The target was pyrimidine/purine nucleoside phosphorylase from Colwellia psychrerythraea. The site, addressed by a 117-residue nanobody, combined an exposed strand with a neighbouring loop carrying a phenylalanine and an aspartate.

Target: MSEFKEVTVTKAASVYFDGKVTSRKVTFNDGSFKTLGIMMPGEYKFGTNEEELMEITAGECEILLAGATEWQNISDGQSFGVPANSSFEVRAKTLIDYCCTYIS

Starting nanobody: EVQLVESGGGLVQPGGSLRLSCAASGGTSSSNEMGWFRQAPGKEREFVAAIVWDLMMIAYADSVKGRFTISADNSKNTAYLQMNSLKPEDTAVYYCAKYRGYLRYDWGQGTLVTVSS

Modelled complex:
């Protein structure tokens, strides 16, 4: 049972790369927020301003953090952190369902 | 309405390199997403690569990963596609695209890339 309760959901999603990546903002009562979205199979690079915790709710991917030399496999229910002011690459092997937490 | 001008297409041998440029002018800057799609004869147009520079986001199609690199010069409203290790399968008309919002793109006229020995 994985759900958010008593939250505000922004109706308009952000859509990138011809629909290959989506992001929808969920705001909690304390003013913090997370994003939920989908990544289609493909290769992506993302930069970070804040530290992020990426949860892969469903799917399979490889990730490469900035400064890393080897790709790490991530699958259903696993998470990884990304430092602030950094970047990471994702090779989505399947459709990815994700939740991103922003840590300031 | 934004005007998109592509350049850099041409004929190149397999294993060679080309660099495409797309300069945007006019219109609004409501979106910072620019990229390329391509269409080979008899095939549907397919996504190649795109960049969202204000959000530091980049995406590549599987068929070009590791060989193509997208970058942007925001001060010139220009995006670049460096294409290395070109294969005959890369032969297509490459269209620059700029996201306009509302699931719509503005398109350039296209530049032909031919990879042939």
């Amino acid at each position: 049972m994985s759900e958010f309760k008593e939250v505000t959901v922004t109706k308009a999603a952000s859509v990138y790369f011809d629909g290959k990546v989506t992001s929808r903002k969920v705001t909690f009562n304390d003013g913090s927020f997370k994003t939920l979205g989908i990544m289609m199979p493909g290769e992506y690079k993302f930069g970070t301003n804040e530290e992020e915790l990426m949860e892969i709710t469903a799917g399979e991917c490889e990730i490469l953090l900035a400064g890393a030399t080897e790709w790490q496999n991530i699958s259903d229910g696993q998470s990884f952190g990304v430092p602030a002011n950094s970047s990471f690459e994702v090779r989505a092997k399947t459709l990815i369902d994700y939740c991103c937490t922003y840590i300031s | 309405e934004v005007q998109l001008v592509e350049s850099g297409g041409g004929l190149v041998q397999p294993g060679g390199s080309l660099r495409l440029s797309c300069a945007a002018s006019g219109g609004t800057s409501s979106s910072n997403e620019m990229g390329w799609f391509r269409q080979a004869p008899g095939k549907e147009r397919e996504f190649v690569a795109a960049i969202v520079w204000d959000l530091m986001m980049i995406a590549y199609a599987d068929s070009v990963k590791g060989r193509f690199t997208i970058s942007a010069d925001n001060s010139k409203n220009t995006a670049y596609l460096q294409m290395n290790s070109l294969k005959p399968e890369d032969t297509a008309v490459y269209y620059c695209a700029k996201y306009r919002g509302y699931l719509r793109y503005d398109w350039g006229q296209g530049t032909l890339v031919t990879v042939s020995s």

Numbering runs sequentially along each chain, not by an antibody scheme. All structures and binding changes here were computed, not measured.

Initially, binder M56, I58 and Y60 made backbone hydrogen bonds with target G47, K45 and E43. Binder E33, F47, A50, V52, M57 and A59 surrounded target F17, while CDR3 reached V15 and D18. Each round mutated the best design so far, the incumbent.

## Round 1: L55K

The model said L55K strengthened the interface, and it was kept. This CDR2 position rested against target Y16 before and after. Lysine's methylenes may have preserved that packing while its charged tip suited solvent better. A potentially repulsive approach between binder K65 and target R91 also disappeared.

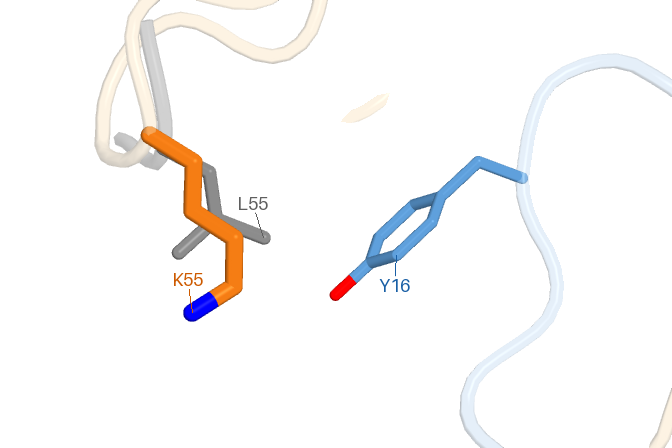
L55K beside target Y16, with the old side chain gray, the new one orange and target residues blue. In every panel, a dashed line is a polar contact in that particular model; some don't hold up in repeat predictions, and the text doesn't count them.

## Round 2: Y99N, L103T

Our model estimated that Y99N with L103T boosted binding, so both CDR3 mutations were carried forward. Position 99 only grazed target V15 either way. Position 103 moved from V15 to D18, plausibly a better neighbour for a small polar residue. Binder Y102 picked up V15, and E33 and V52 reached target Y16. Neither mutation was tested alone.

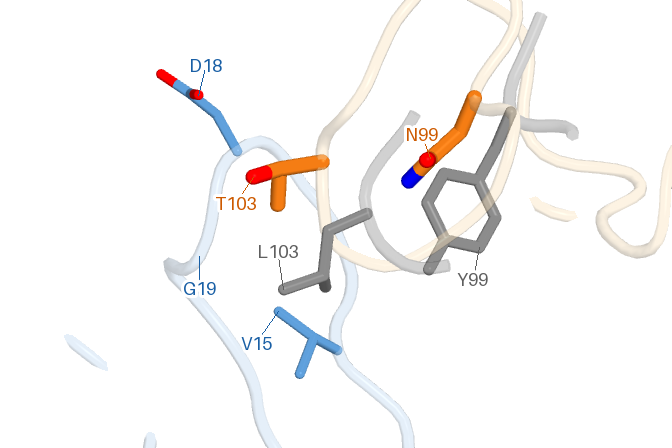
L103T and Y99N near target V15, D18 and G19.

## Round 3: E33M, I51A, T103V, Y105W

The binder bearing E33M, I51A, T103V and Y105W was predicted to fall far short of the incumbent. It could not be placed reliably. Binder E33 and Y105 had hydrogen-bonded to the backbone of target F17 and D18, so disrupting those bonds was a possible cause.

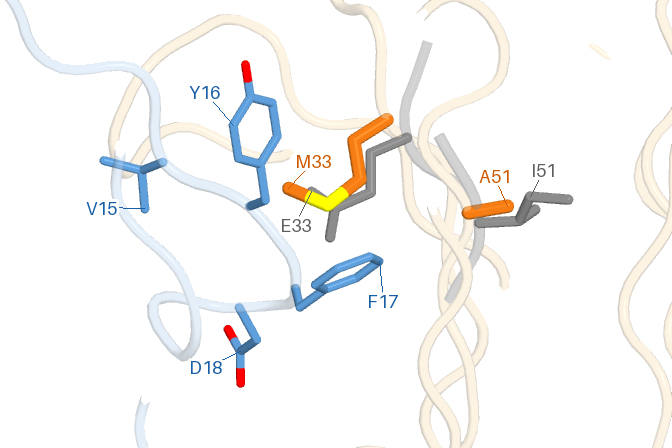
E33M and I51A near target V15, Y16, F17 and D18.

## Round 4: M56E, I58E, G101E, R104L

Predicted affinity after M56E, I58E, G101E and R104L stood above the incumbent's, and all four stayed. In CDR2, both backbone bonds survived: E56 gave up packing against target G47 and T48, while E58 now lay against K45. Opposite charges may have helped, although no salt bridge appeared. Binder E33 and V52 left target Y16, and CDR3 positions 101 and 104 never made steady contact. No single mutation could be credited.

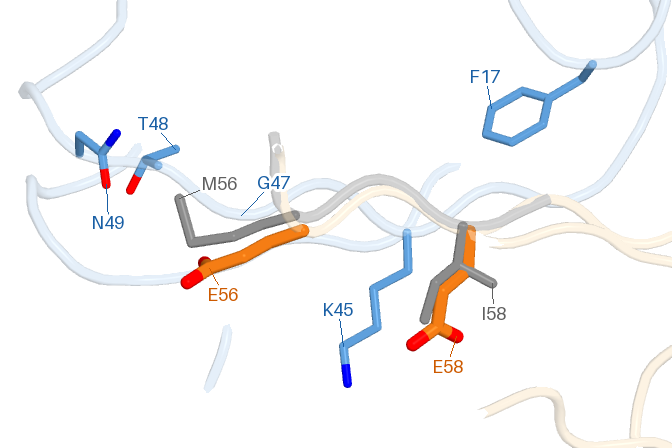
M56E and I58E near target K45, G47 and T48.

## Round 5: V52T, T103Y

According to the model, V52T with T103Y greatly weakened the interface. Binder V52 had pressed against target F17, whereas threonine only brushed it and Y16. Position 103 swapped target D18 for V15, and Y16 lost binder K55 but regained E33. Polarity beside the phenyl ring, bulk at 103, or both may have hurt.

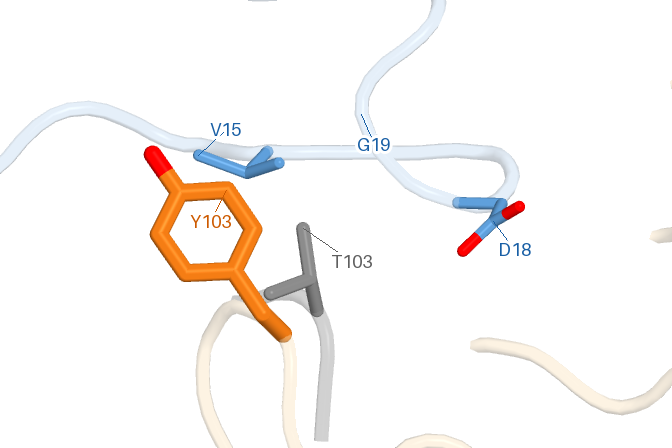
T103Y near target V15, D18 and G19.

## Round 6: A59M, T103R

Our model estimated that A59M plus T103R sharply diminished binding. Binder A59 had sat against target F17 and Y44, and methionine also reached K20. However, framework F37 lost target D18, and F47 lost F17 and K20, suggesting that the longer side chain pushed the framework away. Binder R103 hardly met D18 despite its opposite charge.

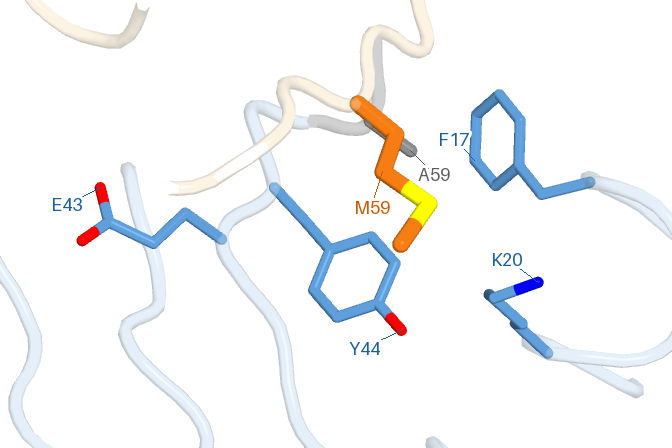
A59M among target F17, K20, E43 and Y44.

## Round 7: E33D, A50F, A59M, Y105M

The binder carrying E33D, A50F, A59M and Y105M badly underperformed the incumbent in the prediction. With no trustworthy pose, the cause stayed uncertain. Enlarging two alanines could have crowded target F17, while shortening binder E33 and removing the Y105 hydroxyl threatened the hydrogen bonds to the loop.

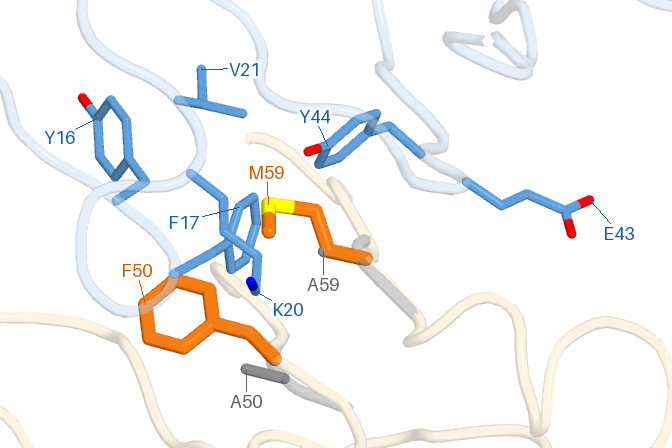
A59M and A50F laid onto the earlier design's pose, near target F17, K20 and Y44.

## Round 8: M57L, Y102W

Computed affinity after M57L and Y102W fell far below the incumbent's. Position 57 still touched target Y16, F17 and F46, and 102 still touched V15. Yet binder F37 and F47 lost their hold on F17, D18 and K20. Leucine's branching or tryptophan's bulk may have shifted the whole fit.

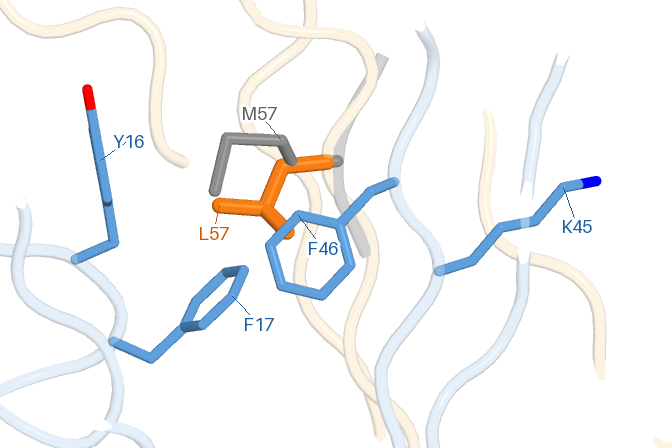
M57L among target Y16, F17, K45 and F46.

## Round 9: A59T

The model said A59T severely weakened the interface. Threonine kept alanine's contacts with target F17 and Y44 and added a hydrogen bond to the E43 backbone. But binder F37 and F47 again lost their contacts. Even a modest increase in size apparently cost more than the new bond returned.

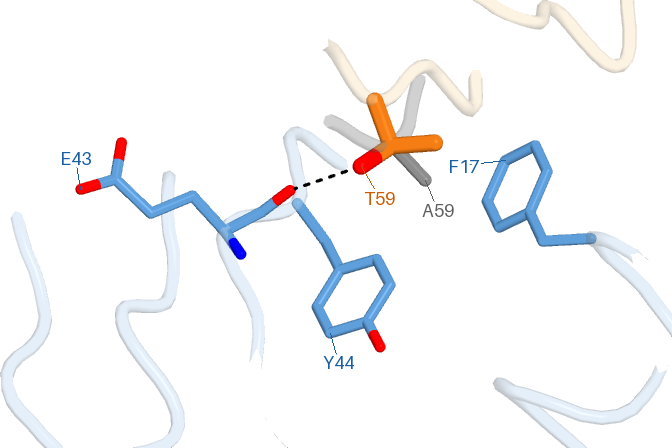
A59T beside target F17, E43 and Y44.

## Round 10: I51M, M57V, E58I, T103E

By our model's estimate, I51M, M57V, E58I and T103E together greatly reduced binding. No dependable pose emerged. Valine was perhaps too short to replace binder M57 against three target aromatics, and E103 may have repelled target D18.

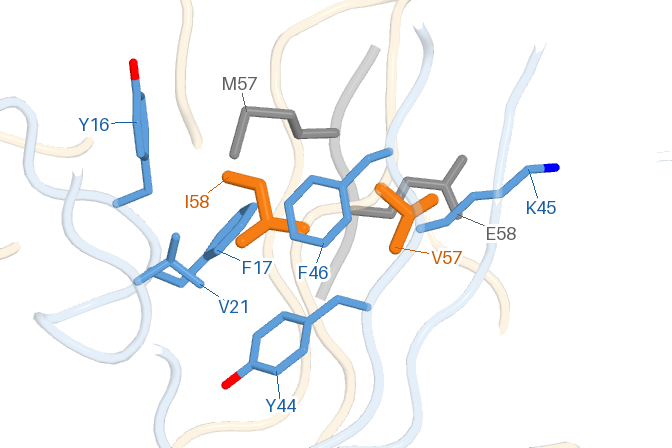
E58I and M57V laid onto the earlier design's pose, near target Y16, F17, K45 and F46.

## Round 11: E33N, E58R

The binder with E33N and E58R was predicted to trail the incumbent by a wide margin. Its placement was unresolved. Asparagine might not have reached the target F17 backbone as E33 had, and arginine would have put positive charge beside target K45.

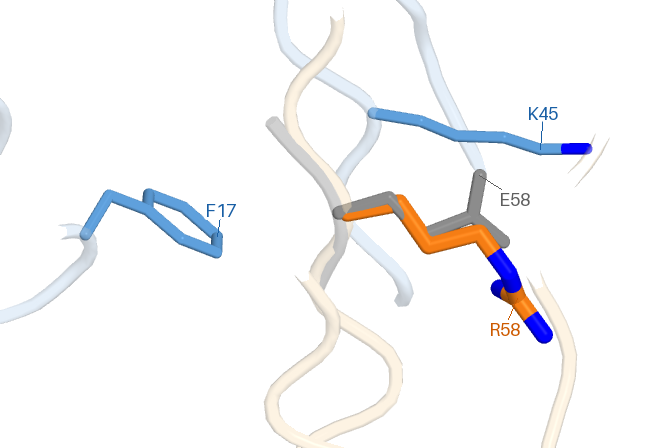
E58R near target F17 and K45.

## Round 12: K55L, E56M, E58I, T103L

Modelled affinity after K55L, E56M, E58I and T103L, all reversions, stood far below the incumbent's. Binder M56 recovered its packing against target G47 and T48, while I58 kept only the backbone bond to K45. Binder L103 spanned V15 and D18, and Y105 stopped packing against D18. The extra hydrophobic contact evidently did not compensate for what was lost.

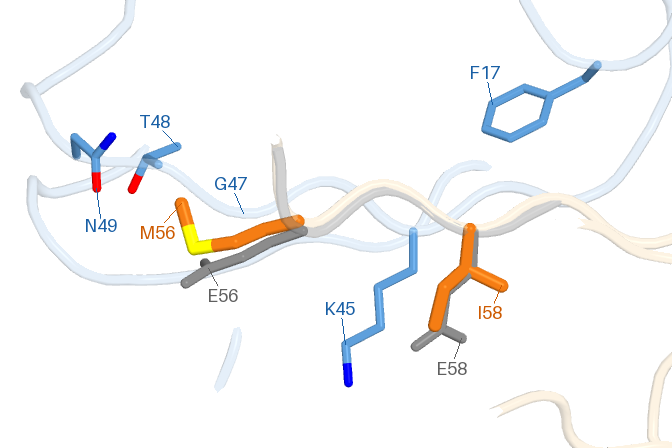
E56M and E58I near target K45, G47 and T48.

## Round 13: A59W

The model indicated that A59W left the interface much weaker. Tryptophan added target K20 to alanine's contacts, while binder F47 traded K20 for D18. Binder Y60 lost its backbone bond to target E43, suggesting that the large ring pried open that end of the strand pairing.

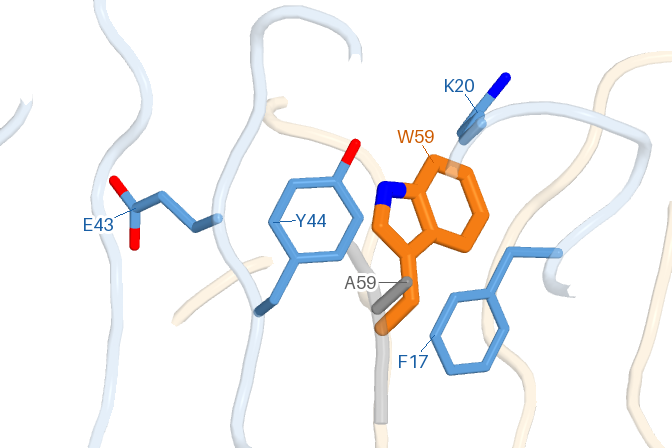
A59W among target F17, K20, E43 and Y44.

## Round 14: E58I, T103L

Our model estimated that E58I with T103L cut binding steeply. Isoleucine retained both the bond and the packing with target K45. Leucine touched V15 as well as D18, and binder Y105 again lost its packing against D18, hinting at crowding in CDR3.

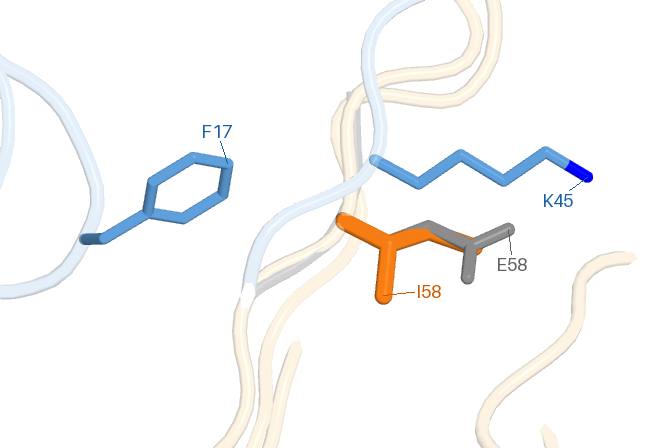
E58I beside target F17 and K45.

## Round 15: E58I

The binder bearing only E58I was predicted to perform like the incumbent, which stayed in place. Packing against target K45 went, but the backbone bond held. Glutamate therefore seemed dispensable here, pointing to T103L as the main liability in round 14.

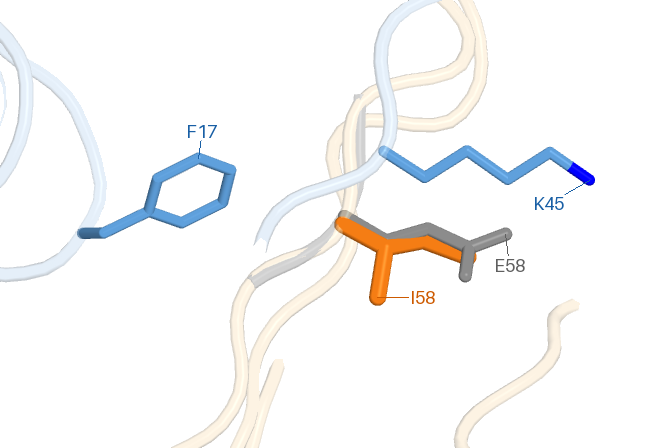
E58I with target F17 and K45.

## Round 16: K55M, E58I, Y102V, T103R

Expected affinity after K55M, E58I, Y102V and T103R lay far below the incumbent's. Position 55 lost target Y16, while 102 kept V15. Binder R103 formed a salt bridge with target D18, but Y105 no longer packed there. The charge pair did not rescue this combination.

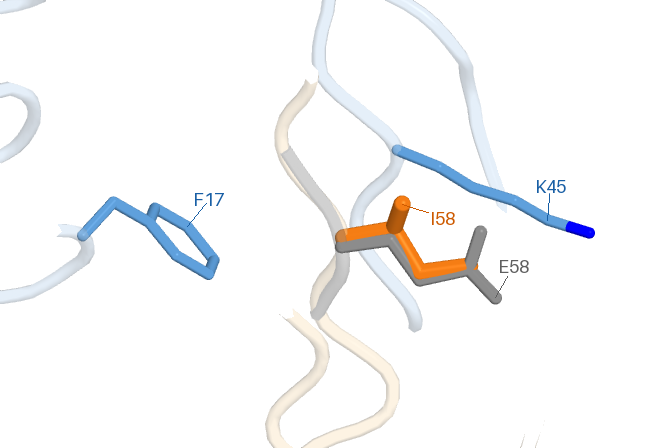
E58I near target F17 and K45.

## The resulting design

The best design came from round 4 and was predicted to bind far better than the start. It carried L55K, M56E, I58E, Y99N, G101E, L103T and R104L.

Final nanobody: EVQLVESGGGLVQPGGSLRLSCAASGGTSSSNEMGWFRQAPGKEREFVAAIVWDKEMEAYADSVKGRFTISADNSKNTAYLQMNSLKPEDTAVYYCAKNREYTLYDWGQGTLVTVSS

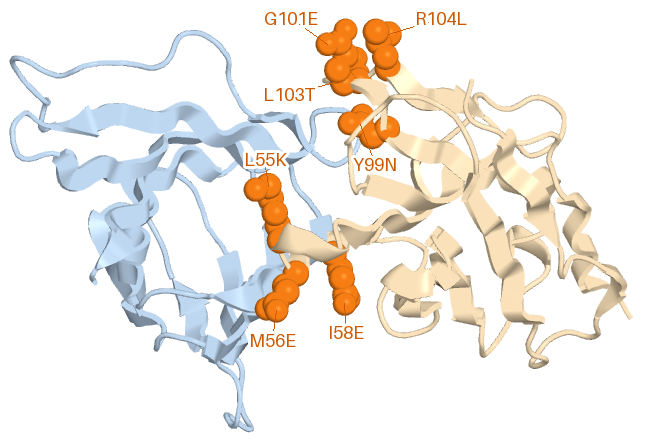
The final complex, with the target pale blue, the binder pale orange and side chains that differ from the start as orange spheres.

The predictions favored a binder that paired its backbone at 56, 58 and 60 with the target strand and enclosed target F17 with hydrophobic F47, A50, V52, M57 and A59. Position 58 accepted glutamate or isoleucine, but 59 needed to stay small: threonine and tryptophan each did severe damage alone.

They also favored lysine at binder 55 against target Y16, Y102 against V15, and a small polar threonine at 103 sharing D18 with F37 and Y105. Binder E33 and Y105 supplied hydrogen bonds to the loop backbone and looked worth preserving, although they were only changed in combinations. The things to avoid were bulk at 59 or 103 and new contacts gained at the expense of framework packing or strand pairing.